Editing a minibinder against acylphosphatase

The target was an acylphosphatase from Braconidae: MQNNIGLDFEVFGRVQGVFFRKYTQKKAEELFIKGWCMNTKEGSVVGRLEGDKQKIEEMKEWLRVTGSPQSSIVDVKFKNEQIIDKINYPNFAIKK

The starting minibinder was: SLLEEVERRFKEEFAARLRAEGYTEAEAQRVVAVQFRYKRPDLRRAARQGGRAGAQRYIDEVVEALVY

Folding the sequences together gives this model.
């Protein structure tokens, strides 16, 4: 049984003006995760992740603990996590 | 003081970049408030190590990173 997972995230902290989205995209590509991320007008970074269950868990840990080199992550919220039948994005995109 | 000057400049340039991205003044100020709090220690360190020029280099890097 294939275990593709989809979920939404929001990362709080020192996460804008530190290339967070660029490094998030790079990490997602390394893990074959599709979706998107963007800066919010409240100072956080939000996005969507879709991929293999194990790779999604690695990505969640990276978003919780690592982030970009200059970031400092205060909190991460994950929402709407569920098994999905197919991946709904062709790549991992940075939205403006 | 130097520190007050560079902090004002950080906020001005950060907000200006956000407005160039289409943020309203109110939206830009909210993001600046959040991100300045987290970046103030680094900005002050850059100023102590390299003076006004050091702080400006840090500001330029932060503003560039808002694009990427």
């Amino acid at each position: 049984m294939q275990n593709n997972i989809g979920l939404d995230f929001e990362v709080f902290g020192r996460v804008q003006g530190v290339f967070f989205r660029k490094y998030t995209q790079k990490k997602a590509e390394e893990l074959f995760i599709k979706g998107w991320c963007m800066n919010t007008k409240e100072g956080s970074v939000v996005g969507r992740l879709e991929g293999d269950k194990q790779k999604i868990e690695e990505m969640k840990e990276w978003l919780r603990v690592t982030g970009s080199p200059q970031s400092s992550i205060v909190d991460v919220k994950f929402k709407n996590e569920q098994i999905i039948d197919k991946i709904n994005y062709p790549n991992f995109a940075i939205k403006k | 003081s130097l520190l007050e000057e560079v902090e004002r400049r950080f906020k001005e340039e950060f907000a200006a970049r956000l407005r160039a991205e289409g943020y309203t003044e109110a939206e830009a100020q909210r993001v600046v408030a959040v991100q300045f709090r987290y970046k103030r220690p680094d900005l002050r360190r850059a100023a102590r190590q390299g003076g006004r020029a050091g702080a400006q280099r840090y500001i330029d890097e932060v503003v560039e990173a808002l694009v990427y």

All structures and outcomes described here are computed predictions, unverified by experiment.

The first variant, Glu27Phe/Tyr68Phe, was predicted to bind worse than its parent, meaning the best design so far, here the starting sequence. It removed a charge from the binder's second helix and a hydroxyl from its last residue. Neither design could be placed reliably on the target, so contacts could not explain the drop.

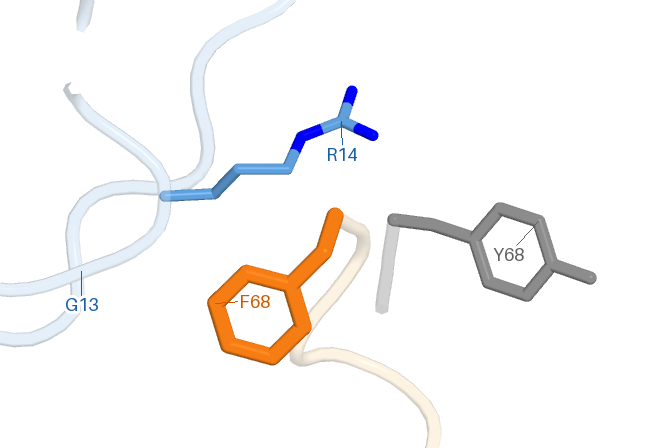
Tyr68Phe near target Gly13 and Arg14, with the parent overlaid on the variant's pose, the old side chain gray, the new one orange and target residues blue. Each close-up shows one of several predicted models, with close polar atoms joined by dashes; the text counts only contacts that most of the models share.

Tyr38Ile/Tyr68Arg came out as a predicted regression from the parent. Two binder rings gave way to a branched hydrocarbon and a positive charge, and the binding position remained uncertain.

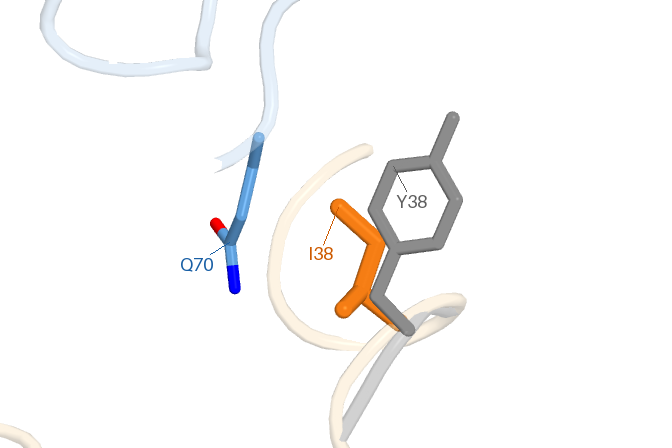
Tyr38Ile near target Gln70, with the parent overlaid on the variant's pose.

What Glu27Gln/Tyr38Glu/Ala65Tyr did to modelled binding was weaken it. The edits moved a negative charge along the binder's second helix and added a ring to its third, again with no dependable contacts to interpret.

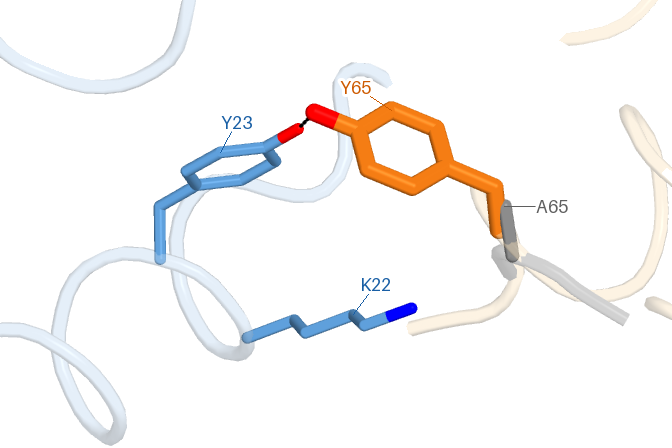
Ala65Tyr near target Lys22 and Tyr23, with the parent overlaid on the variant's pose.

Lys39His/Leu66Ile was predicted to be strongly affinity-enhancing. Unlike its parent, it settled into a well-defined position. Binder His39, in the second helix, lay against target Arg14 and hydrogen-bonded to the backbone of target Gln16. In the third helix, the backbone of binder Ile66 bonded to target Arg21 and Asn39.

A mostly neutral histidine may be a better neighbour for arginine than a positive lysine, while isoleucine may have helped position the backbone, but their contributions could not be separated. Both edits were carried forward in the new parent.

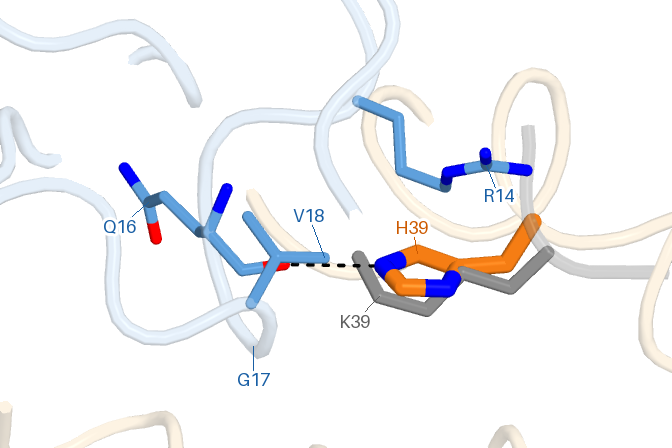
Lys39His with target Arg14, Gln16, Gly17 and Val18.

The computed consequence of Tyr23Asp/Val34Glu/Glu61Asp was weakened binding. In a binder loop, Tyr23 had rested on target Lys41, and aspartate replaced that packing with a salt bridge. Binder Glu34 sat against target Gly43, which valine had only grazed, while Asp61 gave up faint contacts with target Gly17 and Phe19. Binder Arg30 also lost its hydrogen bond to the target's Lys41 backbone. An exposed salt bridge may have been poor compensation for these losses.

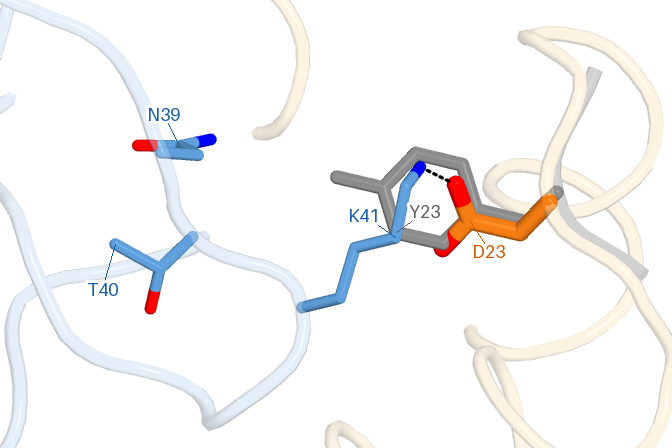
Tyr23Asp with target Asn39, Thr40 and Lys41.

The Phe14Tyr/Gln35Tyr/Val62Ala variant's predicted grip was far looser than the parent's, and it had no reliable placement. In the parent, binder Phe14 had touched target Gln16, and binder Val62 had covered target Gly17. Binder Gln35, in the second helix, had hydrogen-bonded to the backbone of target Gly13, Val15, Gln16 and Gly43. Glutamine's amide both donates and accepts hydrogen bonds in a small space, an arrangement that bulky tyrosine probably could not reproduce.

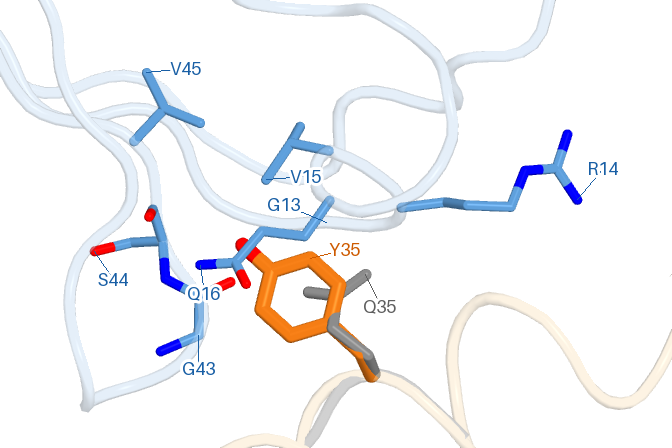
Gln35Tyr overlaid on the parent's pose, among target residues including Gly13, Val15, Gln16 and Gly43.

For Ala65Arg/Val67Asp/Tyr68Asp, the prediction was much worse binding. At the binder's tail end, Arg65 kept alanine's contacts with target Gly17, Val18 and Phe19. However, binder positions 67 and 68 lost their backbone hydrogen bonds to target Arg21, position 68 stopped packing against target Lys22, and binder Ile66 lost its bond to target Asn39. Acidic side chains might seem suited to this basic patch, but the three edits together apparently unsettled the tail.

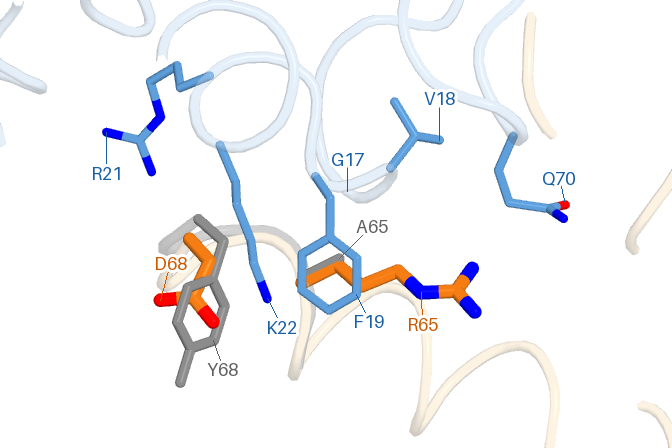
Tyr68Asp and Ala65Arg with target Gly17, Val18, Phe19, Arg21, Lys22 and Gln70.

Leu3Tyr/Lys11Arg/Val67Gly was a predicted improvement on the parent and replaced it. Binder positions 3 and 11, in the first helix, had no lasting target contact before or after. Binder Gly67 only brushed target Arg21, where valine had made a backbone hydrogen bond, and binder Ile66 lost its bond to target Asn39. The contacts did not explain the gain, though it suggested that those two bonds were dispensable.

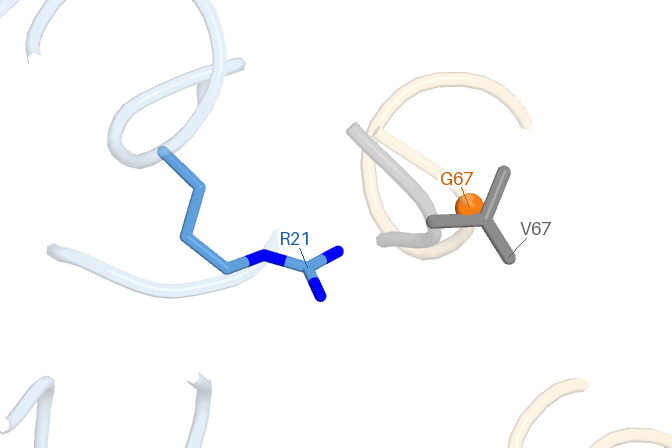
Val67Gly beside target Arg21.

Glu27Asp/Gln35Glu/Gln56Arg/Val62Phe greatly weakened modelled binding and left the binder's position uncertain. Binder Glu27 had formed a salt bridge with target Lys41, while binder Gln56 had been off the interface. Glutamate at binder position 35 kept glutamine's shape but, when charged, could not donate hydrogen bonds to backbone carbonyls. A shorter reach toward target Lys41, or a phenyl ring crowding target Gly17, may also have hurt.

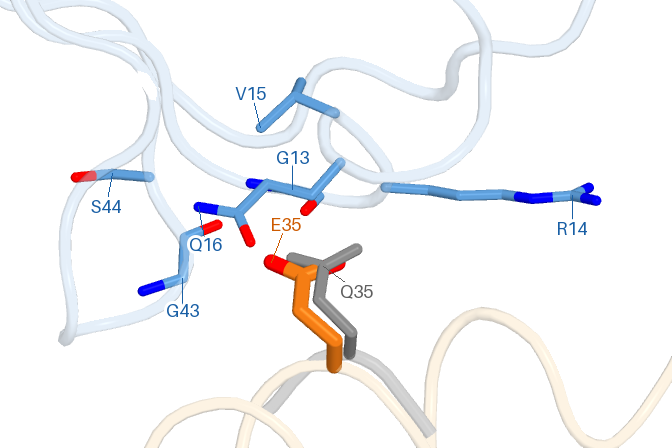
Gln35Glu with target Gly13 through Gln16, Gly43 and Ser44.

Glu21Ala/Arg30Glu/Gln35Thr was predicted to be sharply affinity-lowering, with no convincing bound arrangement. Binder Glu21 had only skimmed target Lys96, but binder Arg30 had bonded to the target's Lys41 backbone and paired with its Glu42. Reversing that charge plausibly turned attraction into repulsion, and threonine was probably too short to reach all of glutamine's partners.

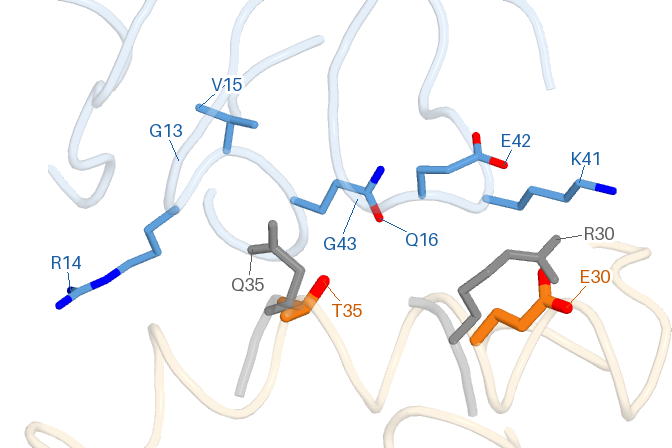
Gln35Thr and Arg30Glu with target Gly13 through Gln16 and Lys41 through Gly43.

The expected consequence of Gln35Ser/Ile66Met was weaker binding. The binder stayed in place, and its Met66 kept the backbone bond to target Arg21. Binder Ser35, however, made only glancing contact with target Gln16 and Gly43, and these two also lost their packing with binder Phe14 and Val31, respectively. Serine seemed small enough to fit but too short to bridge the two stretches of target backbone.

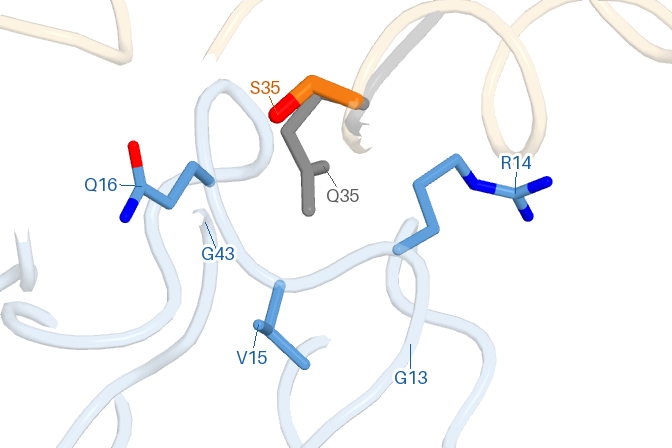
Gln35Ser with target Gly13 through Gln16 and Gly43.

The modelled grip of Tyr23Ile/Arg30His/Gln35His/Tyr38Asp was far looser than before, and no clear placement emerged. Binder Tyr38 had lain across target Gly13, Arg14 and Val74, with its backbone bonded to that arginine, and aspartate offered much less packing surface. The other edits replaced two partners of target Lys41 and the bridging glutamine, so no single change could be blamed.

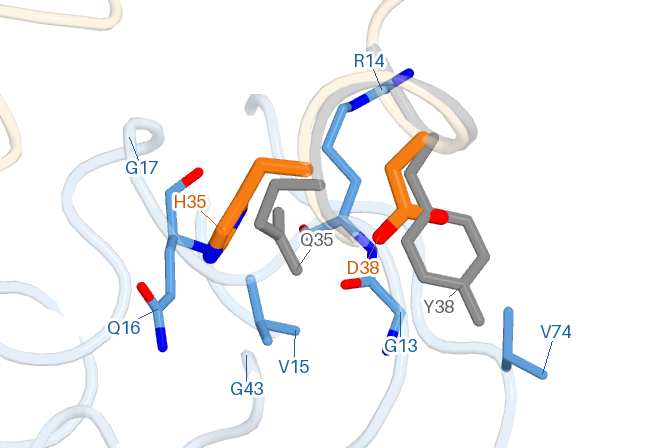
Gln35His and Tyr38Asp overlaid on the parent's pose, with target Gly13 through Gly17, Gly43 and Val74.

For Ala20Glu/Arg37Glu/Asp42Ala/Gln56Arg, the prediction was better binding, and it became the parent. Binder positions 20, 37 and 56 had no persistent target contact in either design. Asp42Ala, in the second helix, reduced a salt bridge with target Arg14 to a light touch. Elsewhere, binder Glu64 gained packing against target Phe19, while binder Tyr68 let go of target Lys22. These mixed changes did not clearly account for the gain, but the salt bridge was evidently not essential.

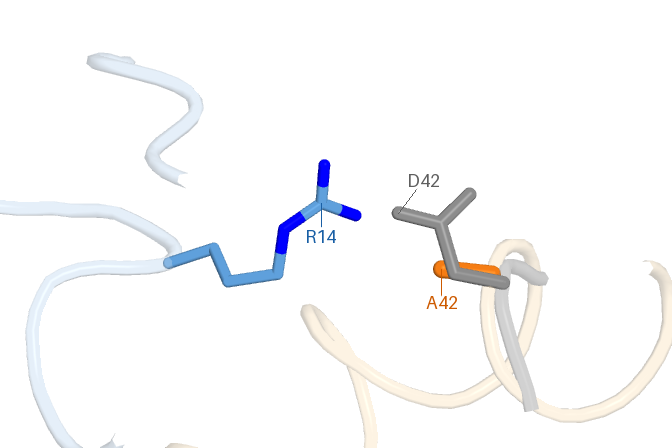
Asp42Ala beside target Arg14.

Val31Thr/Gln35Phe/Ala55Leu/Tyr68Glu was a large computed regression from that parent, without a trustworthy position on the target. Binder Val31 had nestled against target Lys41 and Gly43, and binder Tyr68 against target Phe19, whereas binder Ala55 had no steady partner. The edits made two packing residues more polar and removed the hydrogen-bonding amide at position 35, any of which could have been costly.

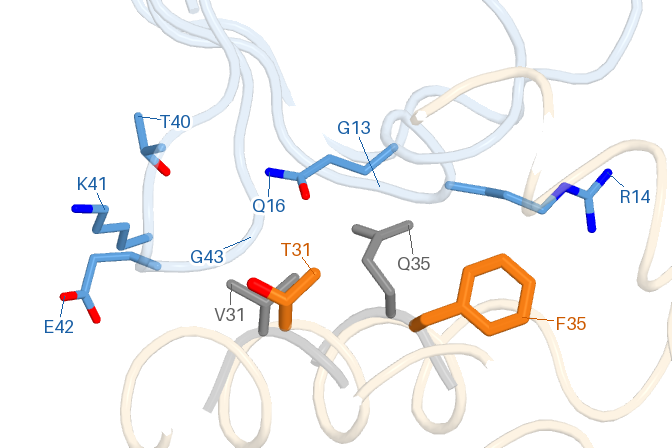
Gln35Phe and Val31Thr overlaid on the parent's pose, with target Gly13, Arg14, Gln16 and Thr40 through Gly43.

What Glu27Thr/Gln35Leu/Tyr38Arg did to predicted binding was weaken it severely, leaving the complex poorly defined. Threonine could not keep the salt bridge to target Lys41, and leucine, though close to glutamine in size, had no side-chain hydrogen bonds to offer. Binder Arg38 may also have been repelled by target Arg14.

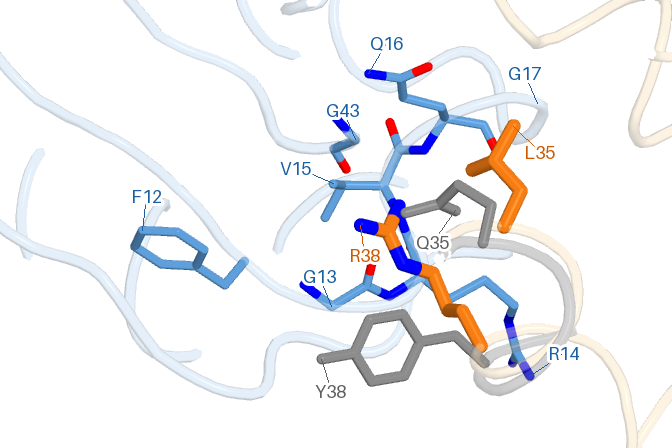
Tyr38Arg and Gln35Leu overlaid on the parent's pose, with target Phe12 through Gly17 and Gly43.

Glu21Ala/Tyr38Leu was modelled as strongly affinity-lowering. In this parent, binder Glu21 in the first helix formed a salt bridge with target Lys96, which alanine removed. Binder Leu38 kept tyrosine's contacts with target Gly13 and Arg14 but fell short of target Val74, and binder Gln35 lost its bond to target Val15. The ring may have helped seat the nearby glutamine, although the lost salt bridge could have mattered too.

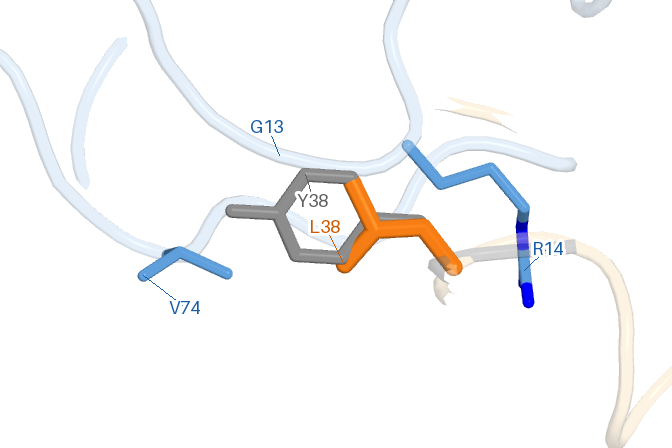
Tyr38Leu with target Gly13, Arg14 and Val74.

The predicted consequence of Phe14Tyr/Tyr23Trp/Tyr58Asn/Ala65Lys was much weaker binding, with no settled placement. Three binder side chains grew where they had already met the target: position 14 at Gln16, position 23 at Lys41, and position 65 at Gly17 through Phe19. Crowding was one possible cause. Binder Tyr58 had scarcely reached target Arg14, but losing its ring might have disturbed the binder's own fold.

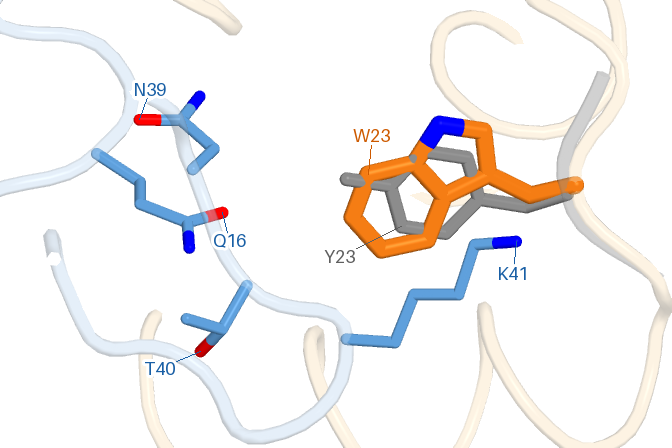
Tyr23Trp overlaid on the parent's pose, with target Gln16, Asn39, Thr40 and Lys41.

The best design overall combined Lys39His/Leu66Ile, Leu3Tyr/Lys11Arg/Val67Gly and Ala20Glu/Arg37Glu/Asp42Ala/Gln56Arg. It had a confidently modelled interface and was predicted to bind far better than the start.

Its sequence was: SLYEEVERRFREEFAARLREEGYTEAEAQRVVAVQFEYHRPALRRAARQGGRAGARRYIDEVVEAIGY

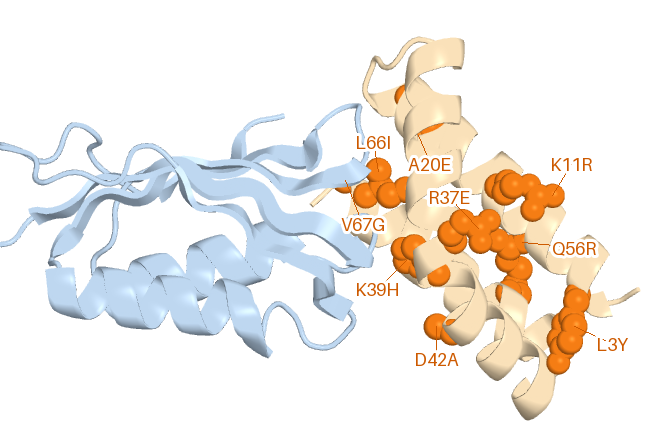
The final complex, with the target pale blue, the binder pale orange and side chains that differ from the start as orange spheres.

The predictions favored a binder that engaged the exposed backbone of the target's loops. At the centre was binder Gln35, its amide linking target Gly13, Val15, Gln16 and Gly43. Every variant that replaced it fared worse, though always with other edits present. Beside it, the favored design had an aromatic Tyr38 reaching target Val74, and a compact, polar His39 against target Arg14 and Gln16, which arrived together with Ile66.

Around that centre, the predictions favored complementary charges, with binder Glu21, Glu27 and Arg30 facing target Lys96, Lys41 and Glu42, respectively. Packing came from binder Phe14 on target Gln16, binder Tyr23 and Val31 on target Lys41, and the binder's small Val62 and Ala65 over target Gly17. Binder Glu64 and Tyr68 met target Phe19, while the tail's backbone bonded to target Arg21 and Lys96.

The combinations to avoid were those that replaced the central glutamine, removed the ring at binder position 38, reversed the charge at 30, enlarged 62 or 65, or made the tail acidic.